Scientist: The starting design is a 67-residue minibinder against an NlpE C-terminal OB domain-containing protein from Pasteurella.

Starting binder: PSLEEVLESEEFKEFMRKAERRMGEKFVIYKRMLESGKITEDQYEEYLEILRLHMMRIIMRKIRKLQ

Target: MKKTHLILPITIALSGCNIAQDNTAVQGLLTFGHEVSSFEPCGSEKGYWIVDPTDKLNNLYNEKVAKPSKPYTPVLAELVLKDLGKATEGFAEDYDSVVEAIEIKSVQSITGEISCRK

Predicted structure:
Amino acid sequence: MKKTHLILPITIALSGCNIAQDNTAVQGLLTFGHEVSSFEPCGSEKGYWIVDPTDKLNNLYNEKVAKPSKPYTPVLAELVLKDLGKATEGFAEDYDSVVEAIEIKSVQSITGEISCRK
Amino acid sequence: PSLEEVLESEEFKEFMRKAERRMGEKFVIYKRMLESGKITEDQYEEYLEILRLHMMRIIMRKIRKLQ
Repeated sequence: MKKTHLILPITIALSGCNIAQDNTAVQGLLTFGHEVSSFEPCGSEKGYWIVDPTDKLNNLYNEKVAKPSKPYTPVLAELVLKDLGKATEGFAEDYDSVVEAIEIKSVQSITGEISCRK
Repeated sequence: PSLEEVLESEEFKEFMRKAERRMGEKFVIYKRMLESGKITEDQYEEYLEILRLHMMRIIMRKIRKLQ
């Protein structure tokens, strides 16, 4: 009876649950096109090749980009990113790294009121 | 570093050599696609404009990073 049957504190090792991954979104200029997959964080000197295996980001870009779109027309995106490392071939090699969009917070047309500042 | 110093640096020169090589390779591919009918003249012009804009952007970014 003295088995404390305590609440195994280890079940509270649910405390593993206290280690929540907190991914901060980054705002930047997003451009897709023929062999273009570019994300440039606002105020940064870095440029990234961006991938999204689900194609949702590309679909949102096409929906939001000003029409008729000229080549290399950006939209403003707020994304949670995962750094996949520097590419070793193709146009992606011209970027500082390859990033994956793991969460899409927003994709917006660029207007006089909506833009990168800096 | 000044712009002149950046443009004369070995790091920038190597960057340009690689970028220009890739640009030339893409030009050949796009021209072949046009000649084989895989793309229209309008698409070909669009692809060349994209290539030009890409080069301008990466060059400007590289200069900023080296200054």

How does the binder sit?

Colleague: Structures and binding effects alike are evaluated in silico by a model, not measured. The binder engages through its second and third helices. On helix 2, Arg22 forms salt bridges with target Glu93 and Asp94, Lys26 pairs with target Glu35, and Tyr30 hydrogen-bonds to target His34. On helix 3, Glu49, Ile50 and Leu53 gather around target Pro71, while Leu51 and His54 meet target Phe91. Further along, Arg57 and Lys65 pair with target Glu40 and Asp96, respectively.

Scientist: What happens when the binder takes Arg22→Pro and Arg64→Pro?

Colleague: Computed binding goes down sharply, and no reliable bound structure emerges. Position 22 loses the charge that pairs with target Glu93 and Asp94, whereas Arg64 only grazes target Glu45. Proline also lacks the backbone hydrogen a helix relies on, so either substitution may distort its helix.

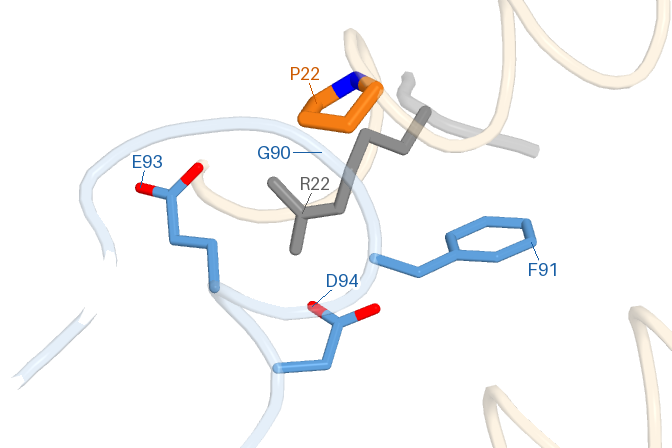
Arg22→Pro overlaid on the earlier pose near target Glu93 and Asp94, with the old side chain gray, the new one orange and target residues blue. These views use one predicted model apiece and draw its polar contacts as dashes; the text goes by what most predictions agree on, which may be fewer bonds.

Scientist: And Leu53→Gly with Lys65→Arg, both on helix 3?

Colleague: Predicted binding is reduced, with the binder's placement uncertain. Glycine removes the side chain lying against target Pro71 and Tyr72 and tends to loosen helices. Arginine keeps the charge facing target Asp96, so glycine is the likelier cause, though the trial does not separate them.

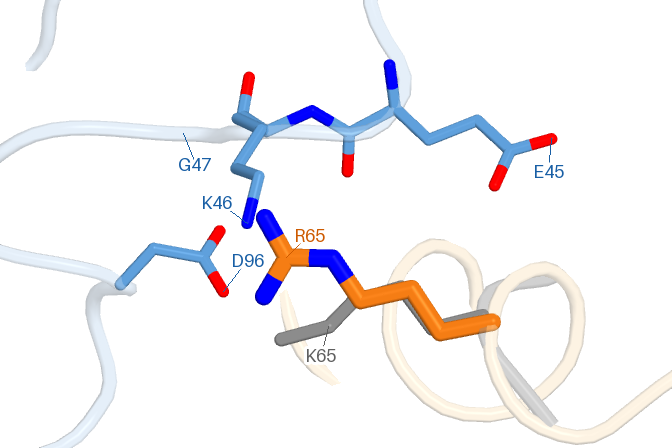
Lys65→Arg overlaid on the earlier pose, with target Glu45, Lys46, Gly47 and Asp96.

Scientist: What about Arg22→Lys alone?

Colleague: Predicted binding is essentially unchanged. Lysine keeps both salt bridges to target Glu93 and Asp94, and rests against Asp94 where arginine rests against target Gly90. Either positive side chain seems to serve in this setting. The starting design remains the template, the best so far, on which each trial builds.

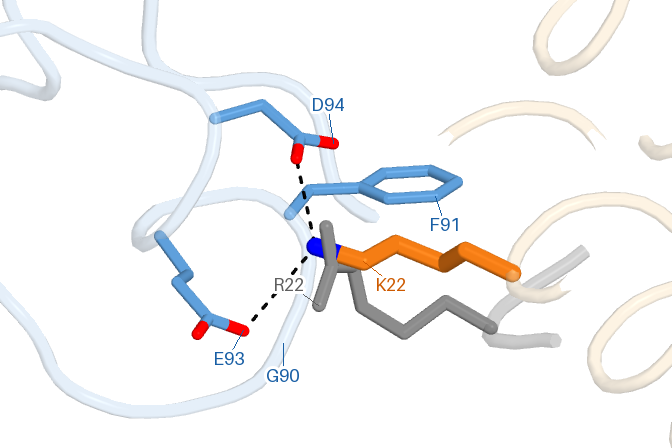
Arg22→Lys beside target Gly90, Phe91, Glu93 and Asp94.

Scientist: How does Glu49→Arg on helix 3 fare?

Colleague: It underperforms badly in silico. Glu49 lies against target Pro71, and the arginine variant has no dependable placement. Reversing the charge near target Lys70 could introduce repulsion, but the proline contact alone does not explain the loss.

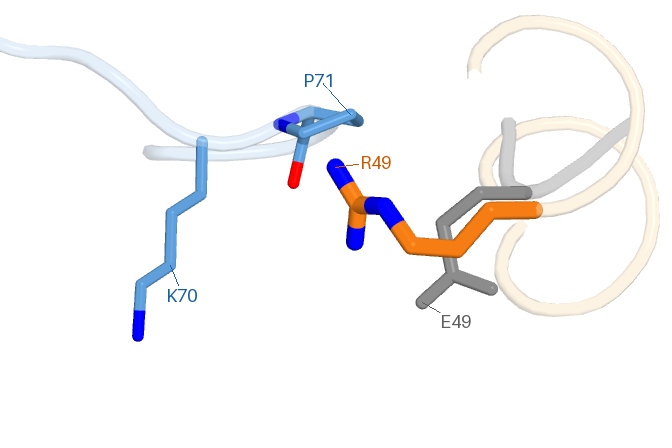
Glu49→Arg overlaid on the earlier pose, with target Lys70 and Pro71.

Scientist: Suppose Arg22→Lys comes with Arg61→Val.

Colleague: Computed binding goes down steeply, leaving the new contacts unresolved. Since Lys22 alone is neutral, suspicion falls on position 61 in helix 3. Arg61 stretches along the target loop of Glu45, Lys46 and Gly47. Valine is short, uncharged and less comfortable in a helix, so it probably cannot do the same.

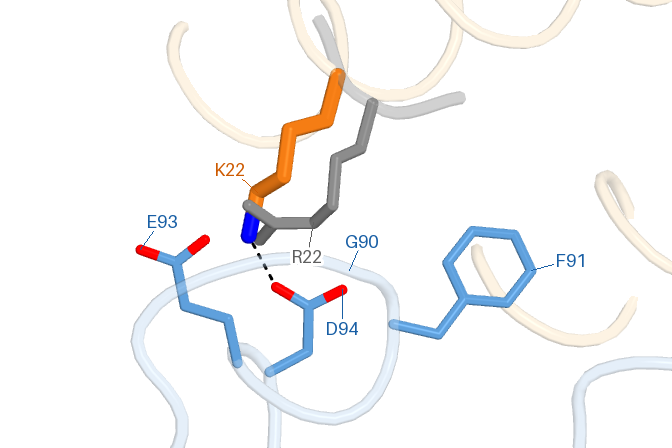
Arg22→Lys with target Gly90, Phe91, Glu93 and Asp94.

Scientist: And Tyr47→Phe together with Arg61→Leu?

Colleague: Predicted binding is reduced, without a trustworthy pose. Tyr47, on helix 3, touches target His34, and phenylalanine keeps its ring but drops the hydroxyl. Leucine suits a helix, yet lacks arginine's reach and charge beside target Glu45. Either change could contribute.

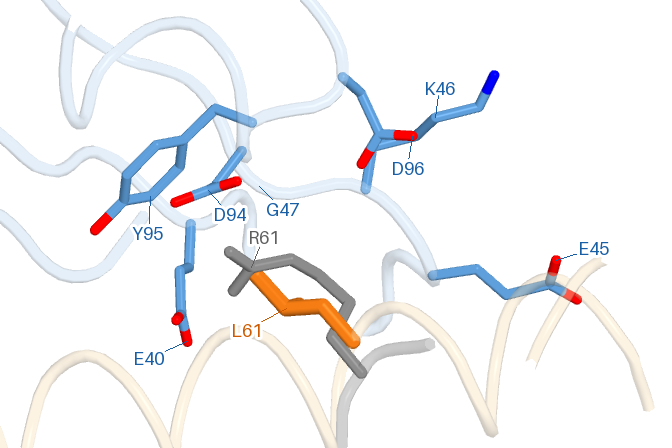
Arg61→Leu among target Glu40, Glu45, Lys46, Gly47 and Tyr95.

Scientist: What do Tyr30→Phe and Arg64→Met do?

Colleague: The pair underperforms by a wide margin in silico. Phenylalanine cannot make Tyr30's hydrogen bond to target His34, and methionine removes a positive charge at the edge of the site, near target Glu45. The missing hydroxyl is a plausible cause, but with two substitutions and no clear bound structure, that remains an inference.

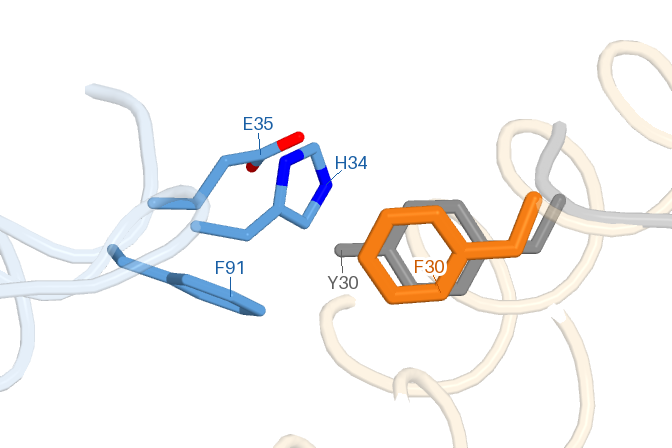
Tyr30→Phe overlaid on the earlier pose, with target His34, Glu35 and Phe91.

Scientist: How about Lys26→Met with Ile58→Met?

Colleague: Predicted binding is greatly reduced, and the model cannot place the binder with confidence. Lys26 lies against target Phe91 while pairing with target Glu35; methionine might imitate the packing but cannot form the salt bridge. On helix 3, a flexible chain replaces the branched one against target Asp94, which may also carry a cost.

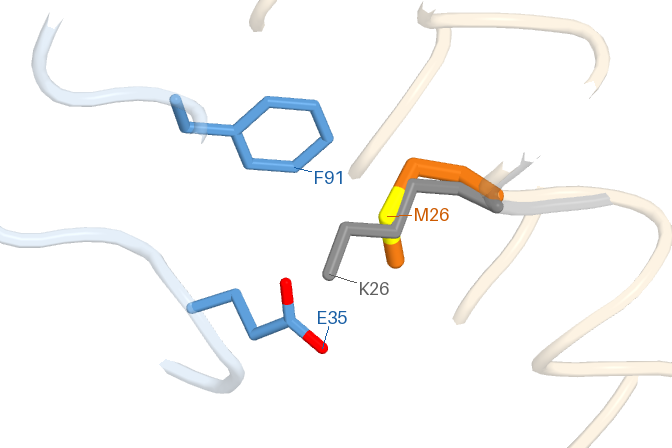
Lys26→Met overlaid on the earlier pose, with target Glu35 and Phe91.

Scientist: And Ala19→Leu with Lys26→Arg, both on helix 2?

Colleague: Computed binding goes up, and this variant becomes the template. Ala19 has no lasting contact, whereas Leu19 just reaches target Asp94. Arg26 preserves lysine's salt bridge to target Glu35 and its contact with target Phe91. Elsewhere, binder Lys65 now leans on target Glu45. These small shifts do not reveal which substitution is responsible.

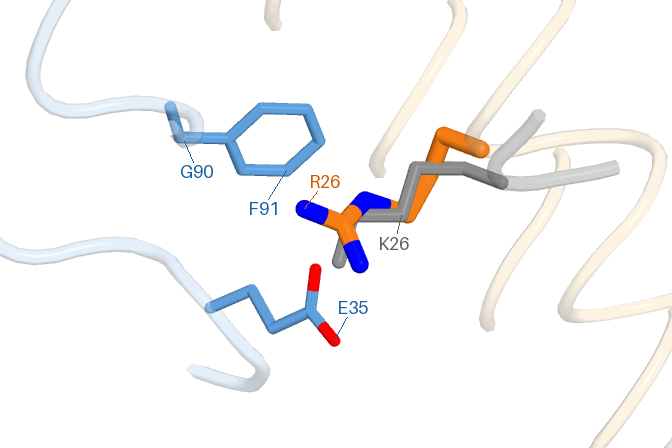
Lys26→Arg beside target Glu35, Gly90 and Phe91.

Scientist: What follows from Tyr30→Gln and Ile58→Thr?

Colleague: That variant underperforms the new template in silico. In the template, Tyr30 lies against target His34 and Glu35, hydrogen-bonding to the latter; glutamine only brushes Glu35. Thr58 likewise keeps little of isoleucine's contact with target Asp94. Binder Arg61 gains a hydrogen bond to that aspartate's backbone, but binder Ile50 leaves target Pro71. The smaller, polar replacements appear to fill the interface less well.

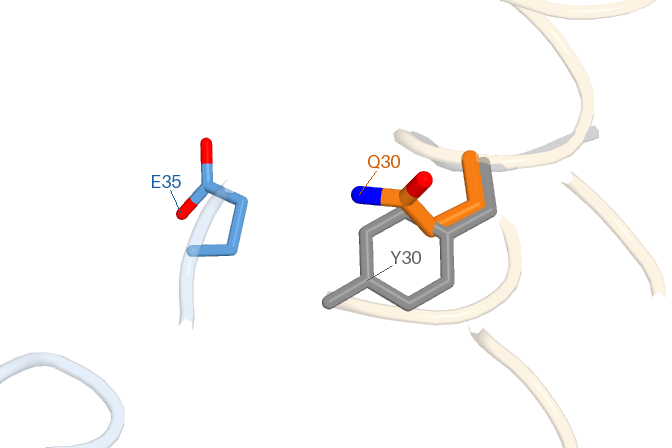
Tyr30→Gln near target Glu35, with the old binder overlaid on the new pose.

Scientist: What about Arg26→Lys with Leu51→Ile?

Colleague: Computed binding goes down a long way, with no reliable pose to inspect. Both original residues touch target Phe91. Lysine already fits position 26 in the starting design, which casts suspicion on Ile51: branching next to the backbone may fit poorly against the aromatic ring. The trial does not isolate it, however.

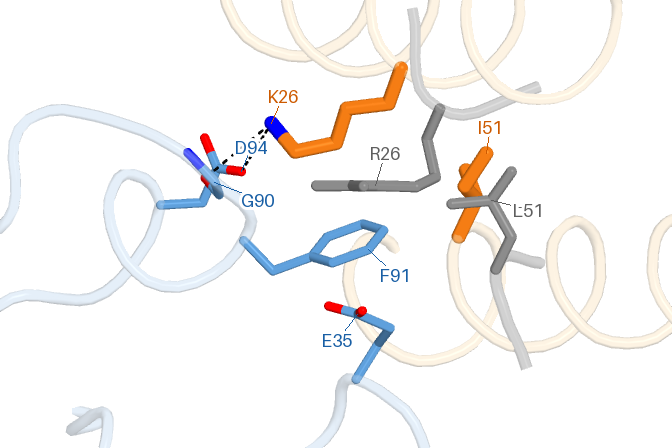
Arg26→Lys and Leu51→Ile with target Glu35, Gly90, Phe91 and Asp94.

Scientist: And Arg26→Lys with Arg57→Asp?

Colleague: Predicted binding is greatly improved, and both substitutions enter the template. Lys26 keeps the contacts with target Glu35 and Phe91. Position 57 gives up its salt bridge to target Glu40, but aspartate stays against target Tyr72 and adds a hydrogen bond to it.

The surroundings adjust too. Binder Arg22 settles against target Gly90 and Phe91, and binder Glu46 reaches target Pro71. Meanwhile Ile50 leaves target His34, Leu53 leaves target Pro71, and His54 loses its hydrogen bond to target Asp94. A short hydrogen-bond acceptor may suit the target tyrosine and ease crowding of positive charges on helix 3, though the gain belongs to the pair.

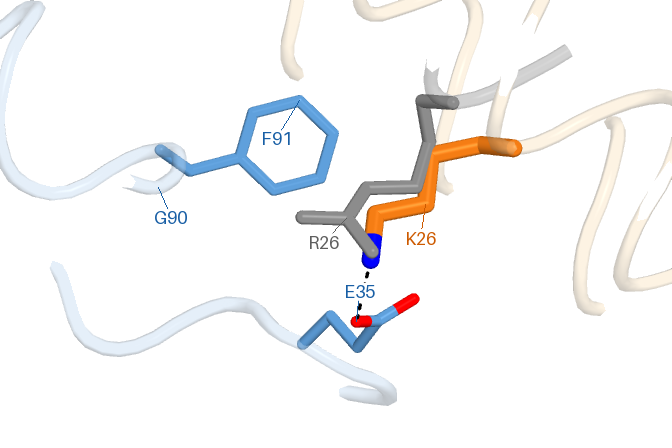
Arg26→Lys beside target Glu35, Gly90 and Phe91.

Scientist: What does Leu53→Asn do on its own?

Colleague: It underperforms severely in silico, and its bound arrangement is uncertain. Leu53 rests on the ring of target Tyr72. Asparagine is shorter, polar and less favorable in helices. Together with the earlier glycine variant, this suggests that the position needs a substantial nonpolar side chain.

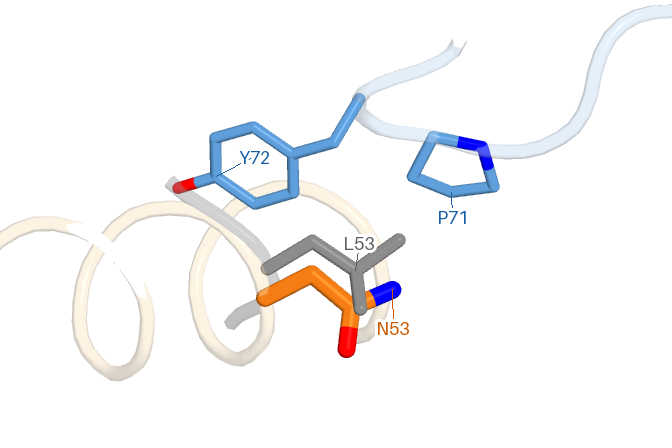
Leu53→Asn beside target Pro71 and Tyr72.

Scientist: How does Arg22→Lys behave on this template?

Colleague: Here it outperforms the template in silico and is carried forward. Lysine retains the salt bridges to target Glu93 and Asp94, the contact with target Phe91 and the hydrogen bond to the backbone of target Gly90, losing only the packing against that glycine. The contacts do not explain the gain. The same substitution is neutral in the starting design, so its value apparently depends on the rest of the binder.

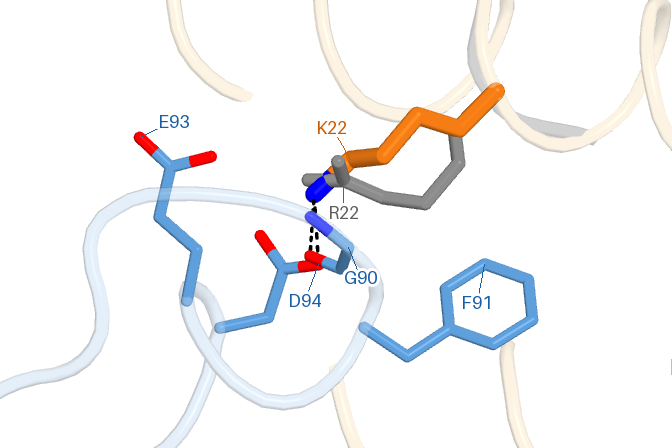
Arg22→Lys near target Gly90, Phe91, Glu93 and Asp94.

Scientist: And Glu46→Trp with Arg64→Lys, far apart on helix 3?

Colleague: Predicted binding is about the same, so the template stays. Tryptophan keeps the contact with target Pro71 and extends to target Lys70. Lys64 makes no lasting contact, whereas Arg64 in this template pairs with target Glu40. A gain and a loss may cancel, or neither may matter much.

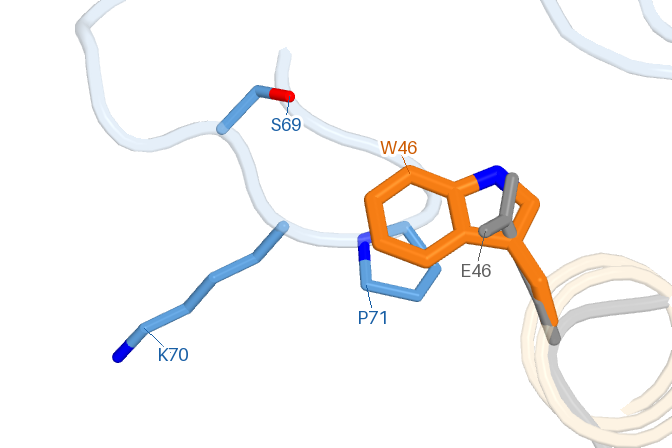
Glu46→Trp beside target Ser69, Lys70 and Pro71.

Scientist: What comes of Ile58→Val with Arg61→Met?

Colleague: Computed binding goes down markedly. Valine still touches target Asp94 but loses target Tyr95. Met61 touches that tyrosine instead, giving up arginine's salt bridge to target Glu40 and its contacts from target Glu45 to Gly47. Binder Tyr30 also loses its packing against target Glu35. As with valine and leucine at 61, a nonpolar residue seems ill suited to this acidic region, although the shorter side chain at 58 may share the blame.

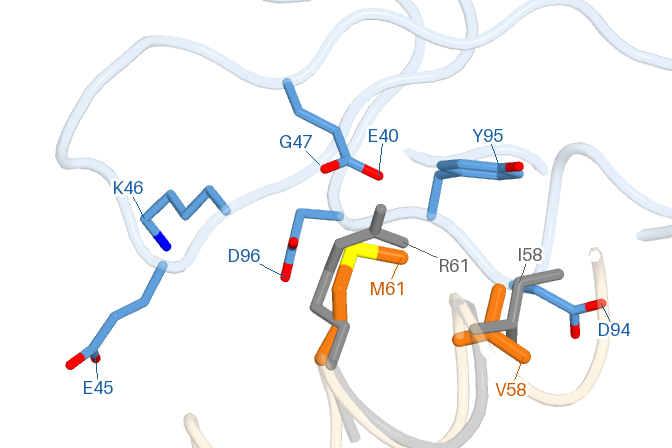
Arg61→Met and Ile58→Val with target Glu40, Glu45, Lys46, Gly47, Asp94 and Tyr95.

Scientist: How about His54→Ile with Lys65→His?

Colleague: Predicted binding is strongly reduced. His54 nestles among target Val36, Tyr72, Phe91 and Tyr95, hydrogen-bonding to Tyr95. Isoleucine loses Tyr95 but keeps the others, while His65 gives up the salt bridge to target Asp96. Binder Met23 and Ile58 replace Met55 against target Phe91, and Asp57 gains a hydrogen bond to target Tyr95, but Glu46 and Arg61 slip from target Pro71 and Lys46, respectively. Either lost polar interaction could matter.

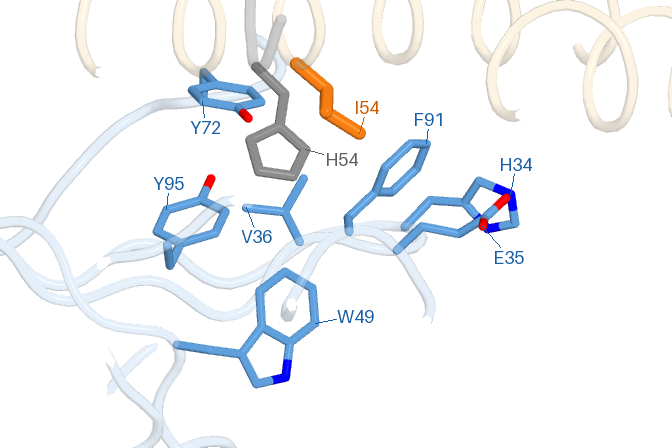
His54→Ile among target Val36, Trp49, Tyr72, Phe91 and Tyr95.

Scientist: And Tyr47→Arg with His54→Leu?

Colleague: This pair underperforms heavily in silico. Arg47 stays against target His34 and adds a hydrogen bond, and binder Lys18 gains a salt bridge to target Glu93. Leu54 reaches target Glu35 but, like isoleucine, loses target Tyr95, and binder Glu46, Met55 and Arg61 shed the same contacts as before. The shared pattern suggests that histidine's polar ring positions the helix in a way nonpolar bulk cannot, though neither trial changes it alone.

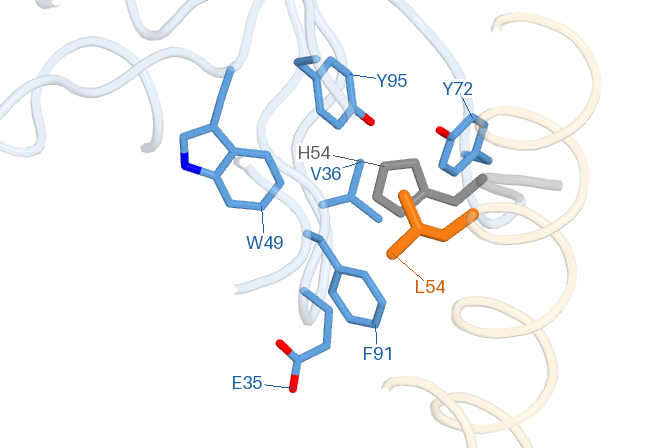
His54→Leu among target Glu35, Val36, Tyr72, Phe91 and Tyr95.

Scientist: Which design ranks highest overall?

Colleague: The one carrying Ala19→Leu, Arg22→Lys and Arg57→Asp, with position 26 back at lysine. Its predicted binding is greatly improved over the start, and its interface is modelled with confidence.

Its sequence: PSLEEVLESEEFKEFMRKLERKMGEKFVIYKRMLESGKITEDQYEEYLEILRLHMMDIIMRKIRKLQ

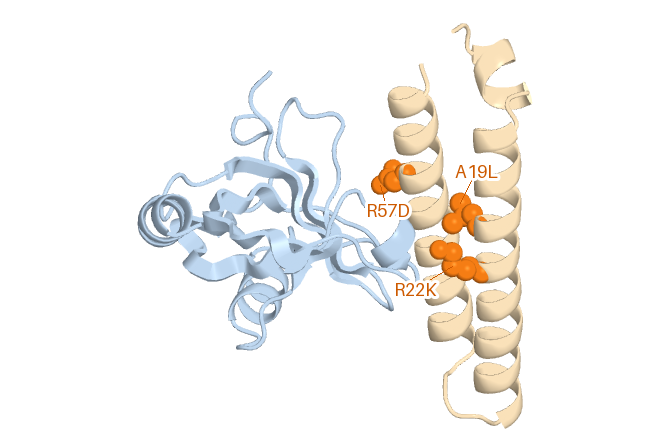
The whole final complex, with the target pale blue, the binder pale orange, and binder Leu19, Lys22 and Asp57 as orange spheres.

Scientist: So what does this target want from a binder?

Colleague: The predictions favor positive side chains facing its acidic patches: lysine at 22 for target Glu93 and Asp94, lysine or arginine at 26 for target Glu35, arginine at 61 for target Glu40 and the nearby loop, and lysine at 65 for target Asp96. Positive charge is not favored everywhere, since the best design has aspartate at 57, hydrogen-bonded to target Tyr72, and keeps glutamate at 49.

Around the target's aromatic residues, they favor leucine at 51 against Phe91, leucine at 53 against Tyr72 and isoleucine at 58 against Tyr95. They also favor rings that both pack and hydrogen-bond, namely binder Tyr30 and His54. Binder positions 46 and 64 look more tolerant.

They disfavor proline or glycine in the contacting helices, arginine at 49, a small or polar residue at 53, and nonpolar replacements at 26, 30, 54 or 61. The evidence is most direct at 22, 49 and 53, where substitutions appear alone; the other preferences are inferred from pairs.